# Designing a nanobody against a DUF7344 protein

The target is a DUF7344 domain-containing protein from Halopelagius, possibly just one domain of it. The site spans its N-terminal stretch, a helical surface and nearby loops.

Target sequence: MAVPTQRITEELISPADLTEDEYYRLLSDERRRIVLQTLTDLELPLSVSELAREVAERETESDAGASVPEIRSVETDLHHVHLPLLDDHGIVEYDWQANHIRRS

Starting binder, a 122-residue nanobody: QVQLQESGGGSVQAGGSLTLSCAASGYTRPPFIMGWFRQAPGKENEGVAAILIINRATTYADSVKGRFTISRDNAKDTVYLRMNSLKPEDTAIYYCASVTLTGLIRGEWNYWGQGTQVTVSS

Modelled complex:
Amino acid sequence: MAVPTQRITEELISPADLTEDEYYRLLSDERRRIVLQTLTDLELPLSVSELAREVAERETESDAGASVPEIRSVETDLHHVHLPLLDDHGIVEYDWQANHIRRS
Amino acid sequence: QVQLQESGGGSVQAGGSLTLSCAASGYTRPPFIMGWFRQAPGKENEGVAAILIINRATTYADSVKGRFTISRDNAKDTVYLRMNSLKPEDTAIYYCASVTLTGLIRGEWNYWGQGTQVTVSS
């Protein structure tokens, strides 16, 4: 299959109004990459608990033979790190009081 | 494996409308971005429109803003480009393309359709 090489440019690839540096930051964390893919796989809205369970399961699959992350530990990371970051950039809408993730 | 198939191209007079479709199949996981590019004779590929799958946010080239609309039907795994108020300079081969996680990490559009011709006559 012949595919042209076309770079993601800031003008076209920024539907969430992200700079190249902001894209790099969003992609720098392995768990956050799994979170992003999980959010594209599943329909919003989601609870944080549903997301954490799915992320933990996928981390187990990608890290064969390694320790299984606790779902509660994943939830804590989502709440404090990943969901606020995604919300700040307009990727999702995170209602931290209701523990709900909605389409922004 | 992954296949993108464009349809809906054709000939239309200036001021007319066309809607392009891109049927996507073979993804193990949905892409992050889907979009449309075009290539006019003797010119390089030009990005036209893109949609972010998570939140449906859209981006357009300045030359098509207000005239073209990208949308997605999740149930059909299909992305559309509705083109209104067409001009002769919109004449091009239009390509559907997508960015999976791998493409996002590499900074590339990593899957492409075969293209569909759009011709706008004066």

All structures and binding effects here are computed estimates, untested by experiment. Numbering is sequential along each chain, and residues are the binder's unless marked as the target's. Each mutant is made from and compared with the parent, the best design so far.

## 1. I54V and N55E

Problem: What do I54V and N55E do in CDR2?

Solution: Computed binding goes down. In the parent, I54 rests against target L39, T40 and I91, while N55 hydrogen-bonds to target S104 and the backbone of target G90 and I91. Valine is shorter and glutamate lacks an amide donor, so either could matter, but the mutant has no reliable pose.

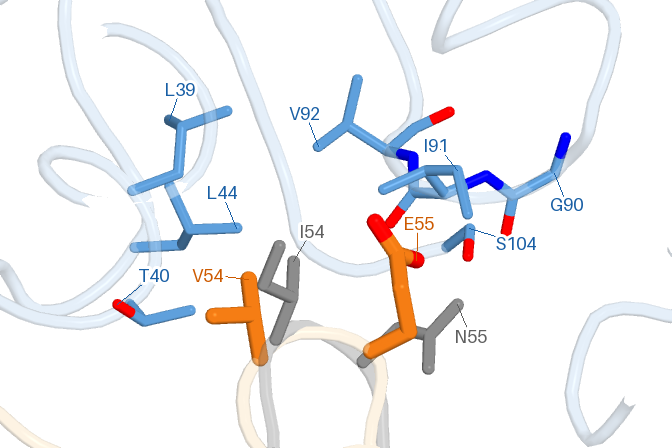
I54V and N55E overlaid on the parent's pose near target L39, G90, I91 and S104, with old side chains gray, new ones orange and target residues blue. In every panel, a dashed line is a polar contact in that particular model; the text follows the consensus of the predictions, so the two can differ.

## 2. R29D and I105R

Problem: How does R29D in CDR1 fare with I105R in CDR3?

Solution: The pair is predicted to diminish binding. R29 forms a salt bridge with target D41, and I105 touches target R33. Each mutation would bring like charges together, although the pose is too uncertain to confirm repulsion.

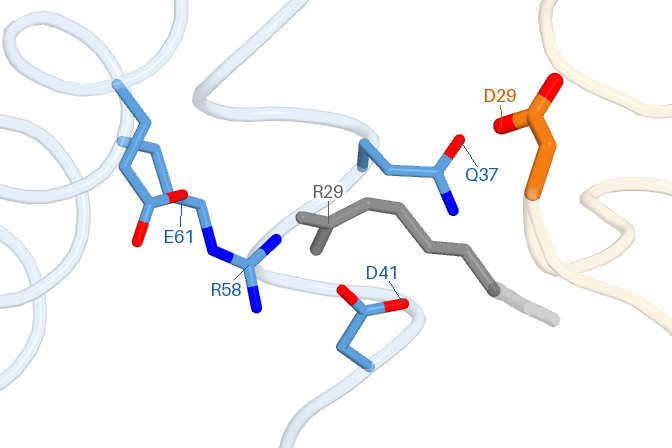
R29D overlaid on the parent's pose, with target Q37, D41 and R58.

## 3. T59I

Problem: What follows from T59I in CDR2?

Solution: It comes out behind in the prediction. T59 lies against target L12, which might seem to suit isoleucine. With no dependable pose for the mutant, the contacts leave the loss unexplained.

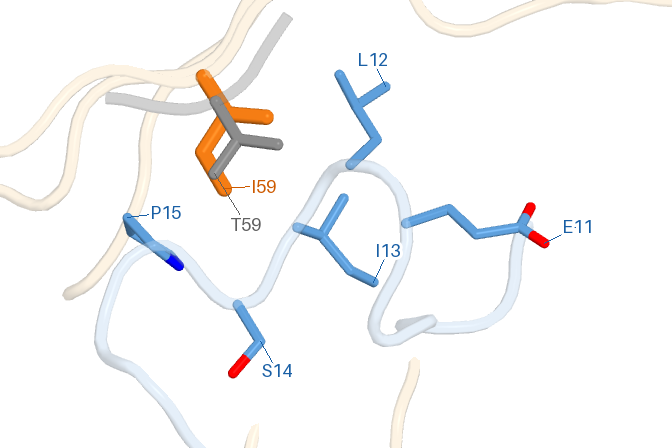
T59I beside target L12, I13 and S14.

## 4. R29T and T58P

Problem: What happens with R29T in CDR1 and T58P in CDR2?

Solution: Together they are predicted to be deleterious. T29 gives up the salt bridge to target D41 and hydrogen-bonds to target Q37. Position 58 only grazes target P15 before and after, but proline could strain the backbone.

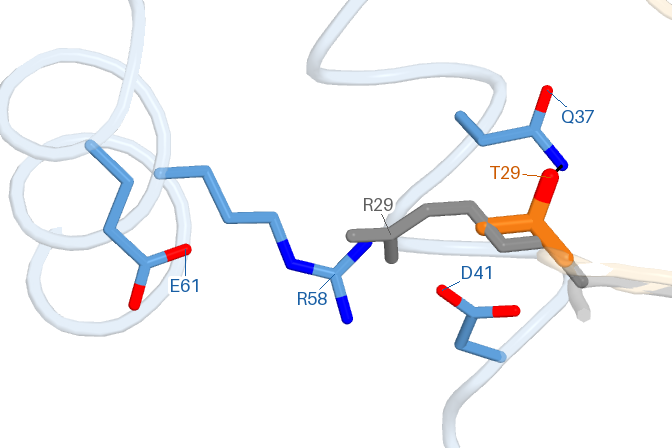
R29T with target Q37, D41 and R58.

## 5. I54F and R56L

Problem: How does CDR2 respond to I54F and R56L?

Solution: Computed binding falls sharply. Phenylalanine may crowd the space by target L39 and I91. Leucine removes a like-charge pairing with target R103, but may also sacrifice R56's contact with it. No trustworthy pose emerges to test either idea.

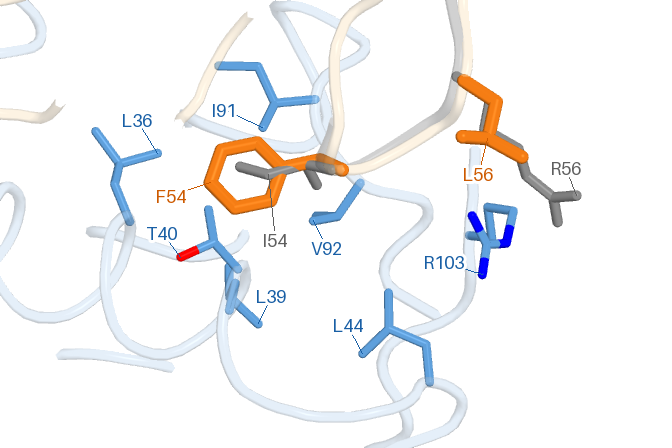
I54F and R56L with target L39, I91 and R103.

## 6. A50G and I54A

Problem: What is the effect of A50G and I54A, both in CDR2?

Solution: The mutant comes out far behind in the prediction. A50 touches target L12, and I54 meets target L39, T40 and I91. Trimming both plausibly removes hydrophobic contact, though the mutant cannot be placed reliably.

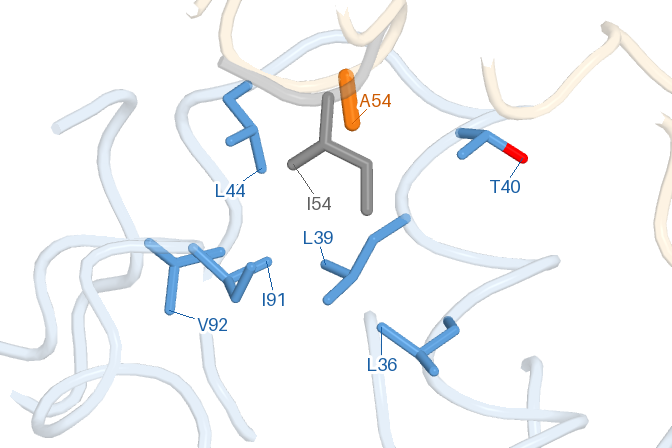
I54A overlaid on the parent's pose, with target L39, T40 and I91.

## 7. R29T

Problem: What does R29T do alone in CDR1?

Solution: It is predicted to be neutral, and the parent stays. T29 keeps contact with target Q37 but loses the salt bridge to target D41. That bridge seems dispensable, perhaps because R29 also sits near positively charged target R58. This implicates T58P in mutant 4.

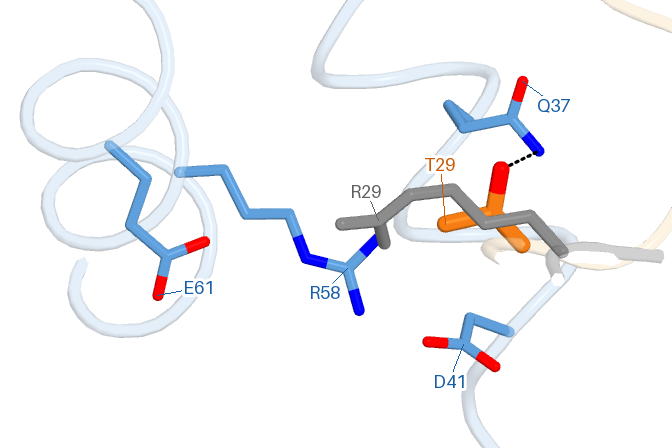
R29T near target Q37, D41 and R58.

## 8. F32P and L101V

Problem: How does F32P in CDR1 fare with L101V in CDR3?

Solution: Computed binding drops steeply. F32 covers target L36, Q37 and T40, and L101 leans on target R33. Both replacements offer less nonpolar surface, and proline may distort the loop, but the pose is unresolved.

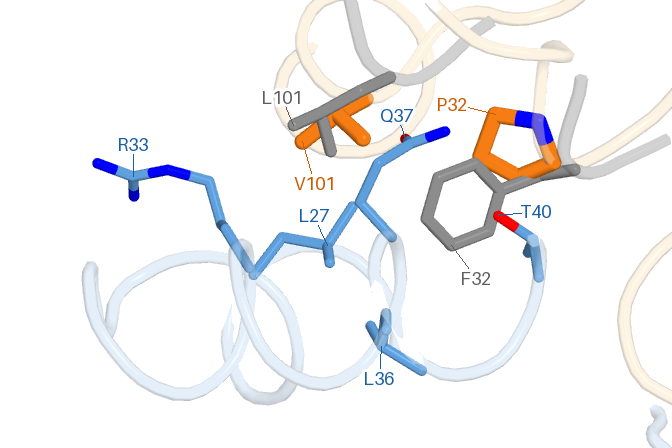
F32P and L101V with target R33, L36, Q37 and T40.

## 9. I54F and G107I

Problem: What results from I54F in CDR2 with G107I in CDR3?

Solution: The combination is predicted to diminish binding. Phenylalanine may again fit poorly by target L39 and I91, while isoleucine could disturb G107's backbone hydrogen bond with target I8. Without a credible pose, both remain guesses.

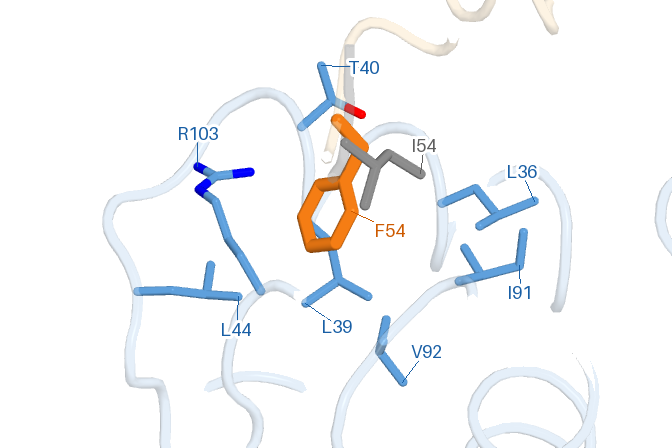
I54F among target L39, T40, I91 and V92.

## 10. I53V and I105L

Problem: What do I53V in CDR2 and I105L in CDR3 do?

Solution: Computed binding goes up, and this mutant becomes the parent. V53 touches target T40, whereas I53 has no consistent contact, and L105 keeps the contact with target R33. E108 gains target T5 as W112 loses target P4. A better fit is plausible, but neither mutation can be credited alone.

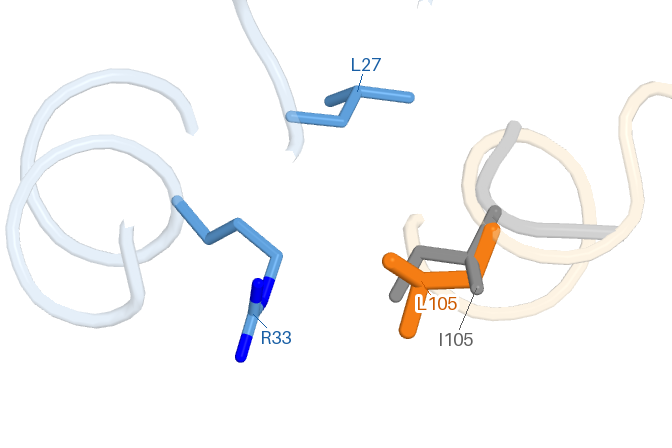
I105L beside target L27 and R33.

## 11. P31W

Problem: What is the effect of P31W in CDR1?

Solution: It is predicted to be deleterious. Like proline, tryptophan only brushes target T40. W109 gains target I13, but R29 loses its salt bridge and P30 its backbone hydrogen bond to target Q37, suggesting that P31 helps shape the loop.

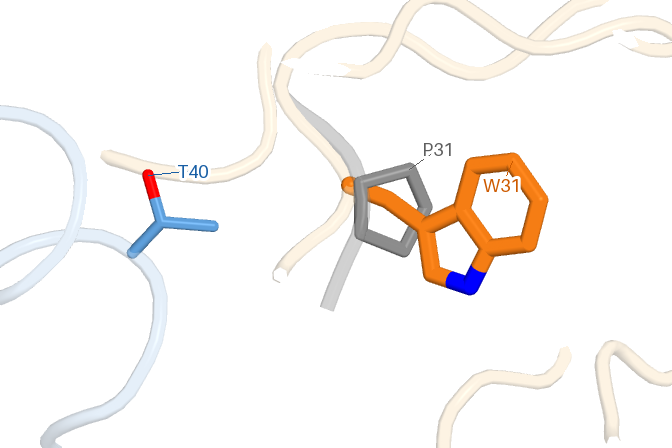
P31W next to target T40.

## 12. A50D and R56D

Problem: How does CDR2 take A50D and R56D?

Solution: Computed binding goes down a long way. A50 skims target P15, and R56 lies along target R103. Aspartate at 56 might attract that arginine, but a charge at 50 could be costly to bury. The model offers no firm pose to check.

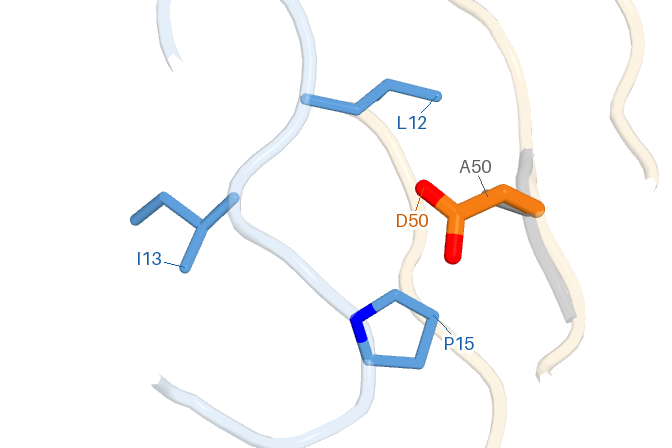
A50D overlaid on the parent's pose, with target L12, I13 and P15.

## 13. F32H and L52F

Problem: What happens with F32H in CDR1 and L52F in CDR2?

Solution: The mutant comes out behind in the prediction. The pose shifts, with position 32 leaving target L36 and Q37 for target Y23. Position 52 moves from target P15 and A16 to target I13, D17, L18 and D21. A more polar ring at 32 or added bulk at 52 may disfavor the original arrangement.

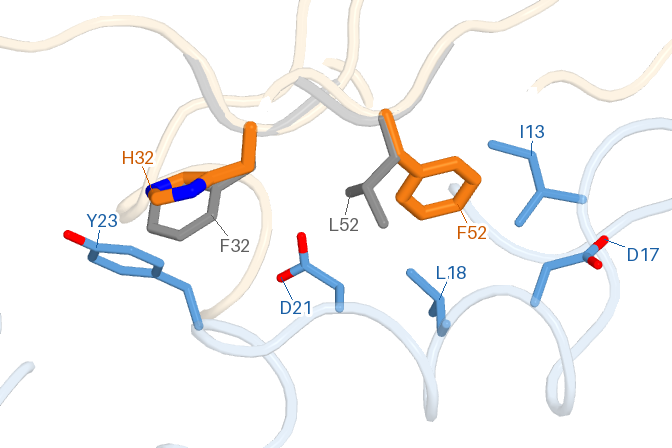
F32H and L52F, with the parent overlaid on the new pose, near target I13, L18 and Y23.

## 14. R29F and L105K

Problem: What follows from R29F in CDR1 with L105K in CDR3?

Solution: The pair is predicted to diminish binding greatly. Phenylalanine cannot form the salt bridge to target D41, though mutant 7 tolerates that loss. Lysine, like arginine in mutant 2, would put positive charge beside target R33. That is a suspect only, since the pose is uncertain.

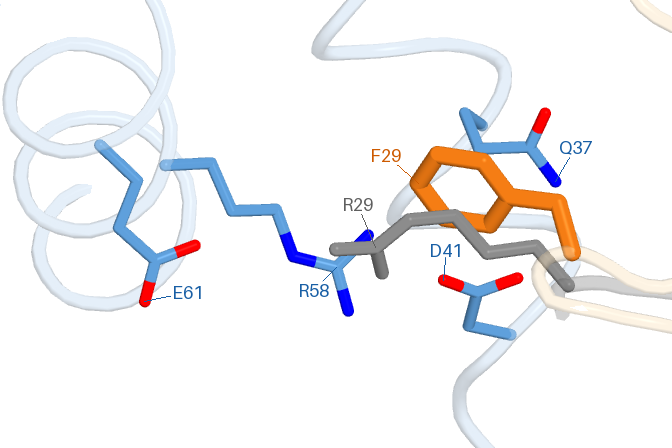
R29F overlaid on the parent's pose, with target Q37, D41 and R58.

## 15. R29Y and T102E

Problem: How does R29Y in CDR1 fare with T102E in CDR3?

Solution: The mutant comes out ahead in the prediction and is the new parent. Y29 lies against target Q37 and R58, giving up the salt bridge but removing a like-charge pairing. Position 102 has no lasting contact either way. Tyrosine may suit its arginine neighbor, but its effect is not isolated.

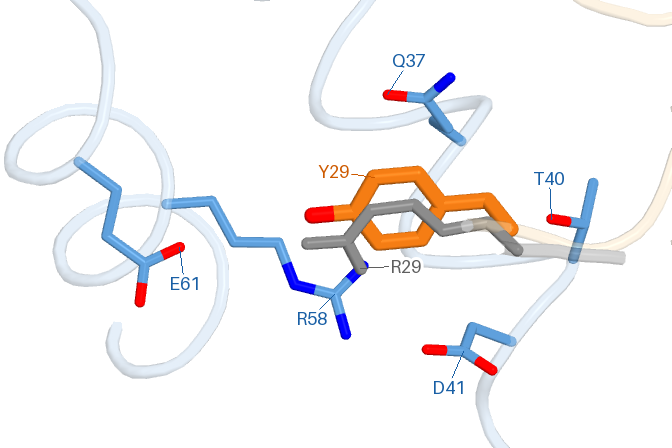
R29Y with target Q37, D41 and R58.

## 16. P30R

Problem: What does P30R do in CDR1?

Solution: It is predicted to boost binding and is carried forward. P30 touches target T40 and D41, with a backbone hydrogen bond to the former. R30 still touches target T40, hydrogen-bonds through its backbone to target Q37 and D41, and forms a salt bridge with target E43. Its side chain also bonds to the backbone of target D41. Both the charge and a backbone NH, which proline lacks, may help.

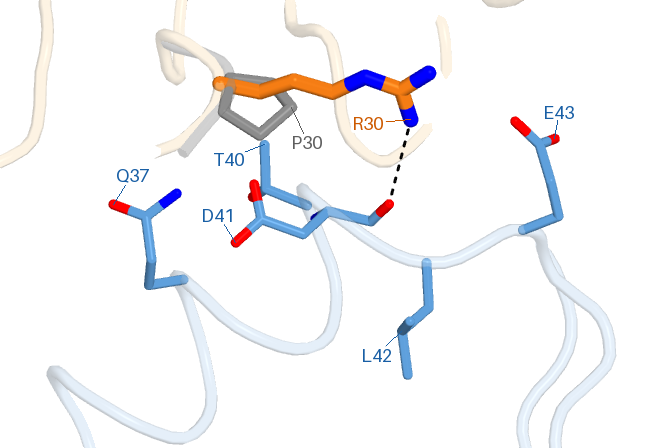
P30R with target Q37, T40, D41 and E43.

## 17. R30T and G107I

Problem: What results from R30T in CDR1 with G107I in CDR3?

Solution: Computed binding is about level, so the parent stays. T30 loses the salt bridge to target E43, but keeps its backbone bonds and hydrogen-bonds to target D41. I107 retains the backbone bond with target I8 and adds contact with target I8, E20, Y23 and Y24. The mutations may offset each other, or both be harmless.

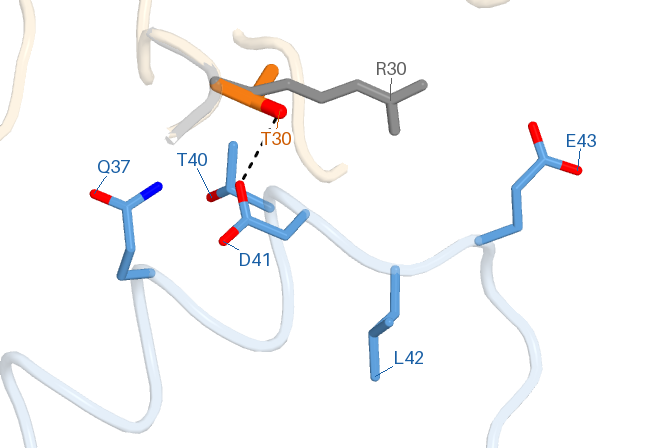
R30T with target Q37, D41 and E43.

## 18. F32Y and N55Q

Problem: What is the effect of F32Y in CDR1 with N55Q in CDR2?

Solution: They are predicted to be strongly deleterious. Y32 keeps phenylalanine's contacts and adds a hydrogen bond to the backbone of target Q37. Q55 merely touches target I91, losing the hydrogen bonds to target G90, I91 and S104. The longer amide is the likelier cause, though it is not tested alone.

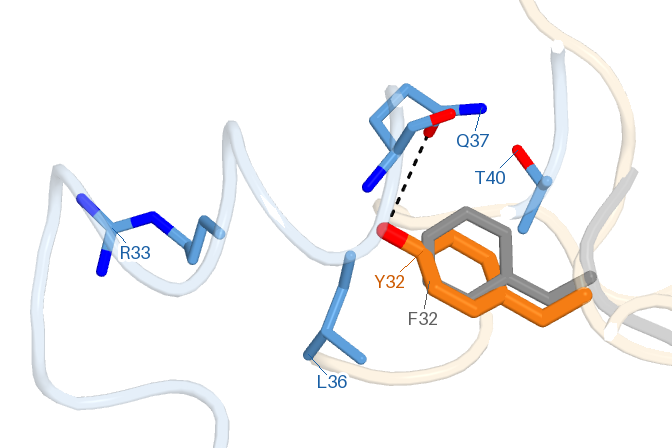
F32Y against target L36, Q37 and T40.

## 19. L52N and R56G

Problem: How does CDR2 respond to L52N and R56G?

Solution: Computed binding falls substantially. N52 still meets target P15, but sets a polar group against its nonpolar ring. G56 hardly reaches target R103, and R30 loses hydrogen bonds to target Q37 and D41. Any relief from repulsion at 56 seems outweighed by lost contact or a looser loop.

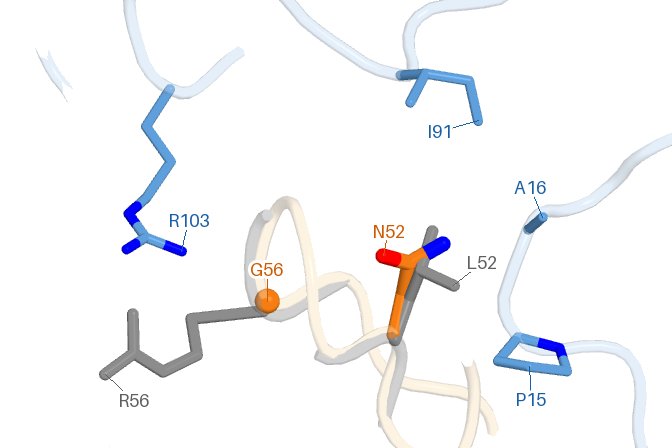
L52N and R56G with target P15 and R103.

## What this target wants

The best design is mutant 16, carrying R29Y, P30R, I53V, T102E and I105L. It comes out far ahead of the start in the prediction, with a confidently modeled interface.

Final sequence: QVQLQESGGGSVQAGGSLTLSCAASGYTYRPFIMGWFRQAPGKENEGVAAILVINRATTYADSVKGRFTISRDNAKDTVYLRMNSLKPEDTAIYYCASVTLEGLLRGEWNYWGQGTQVTVSS

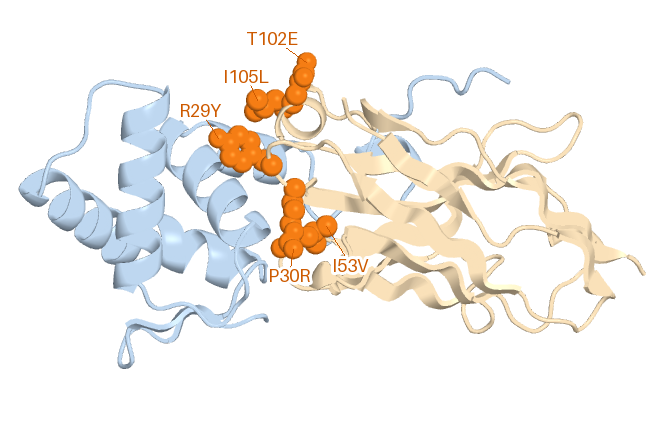
The final complex, with the target pale blue, the binder pale orange and changed side chains as orange spheres.

In CDR1, the predictions favor F32 over target L36, Q37 and T40, and a hydrogen-bonding residue at 30, where arginine also reaches target E43. Position 29 accommodates tyrosine and can do without its salt bridge.

In CDR2, they favor aliphatic side chains at 52, 53 and 54 against target P15, T40, L39 and I91. They also favor asparagine at 55, hydrogen-bonded to target G90, I91 and S104, and arginine at 56 despite neighboring target R103.

In CDR3, they favor leucines at 101, 104 and 105 around target Y23, L27 and R33. G107 and W109 keep their backbone hydrogen bonds with target I8 and Q6.

The predictions disfavor P31W and T59I individually. Evidence from paired mutations also argues against resizing I54 or N55, replacing F32 with proline or histidine, and placing proline at 58, aspartate at 50 or positive charge at 105.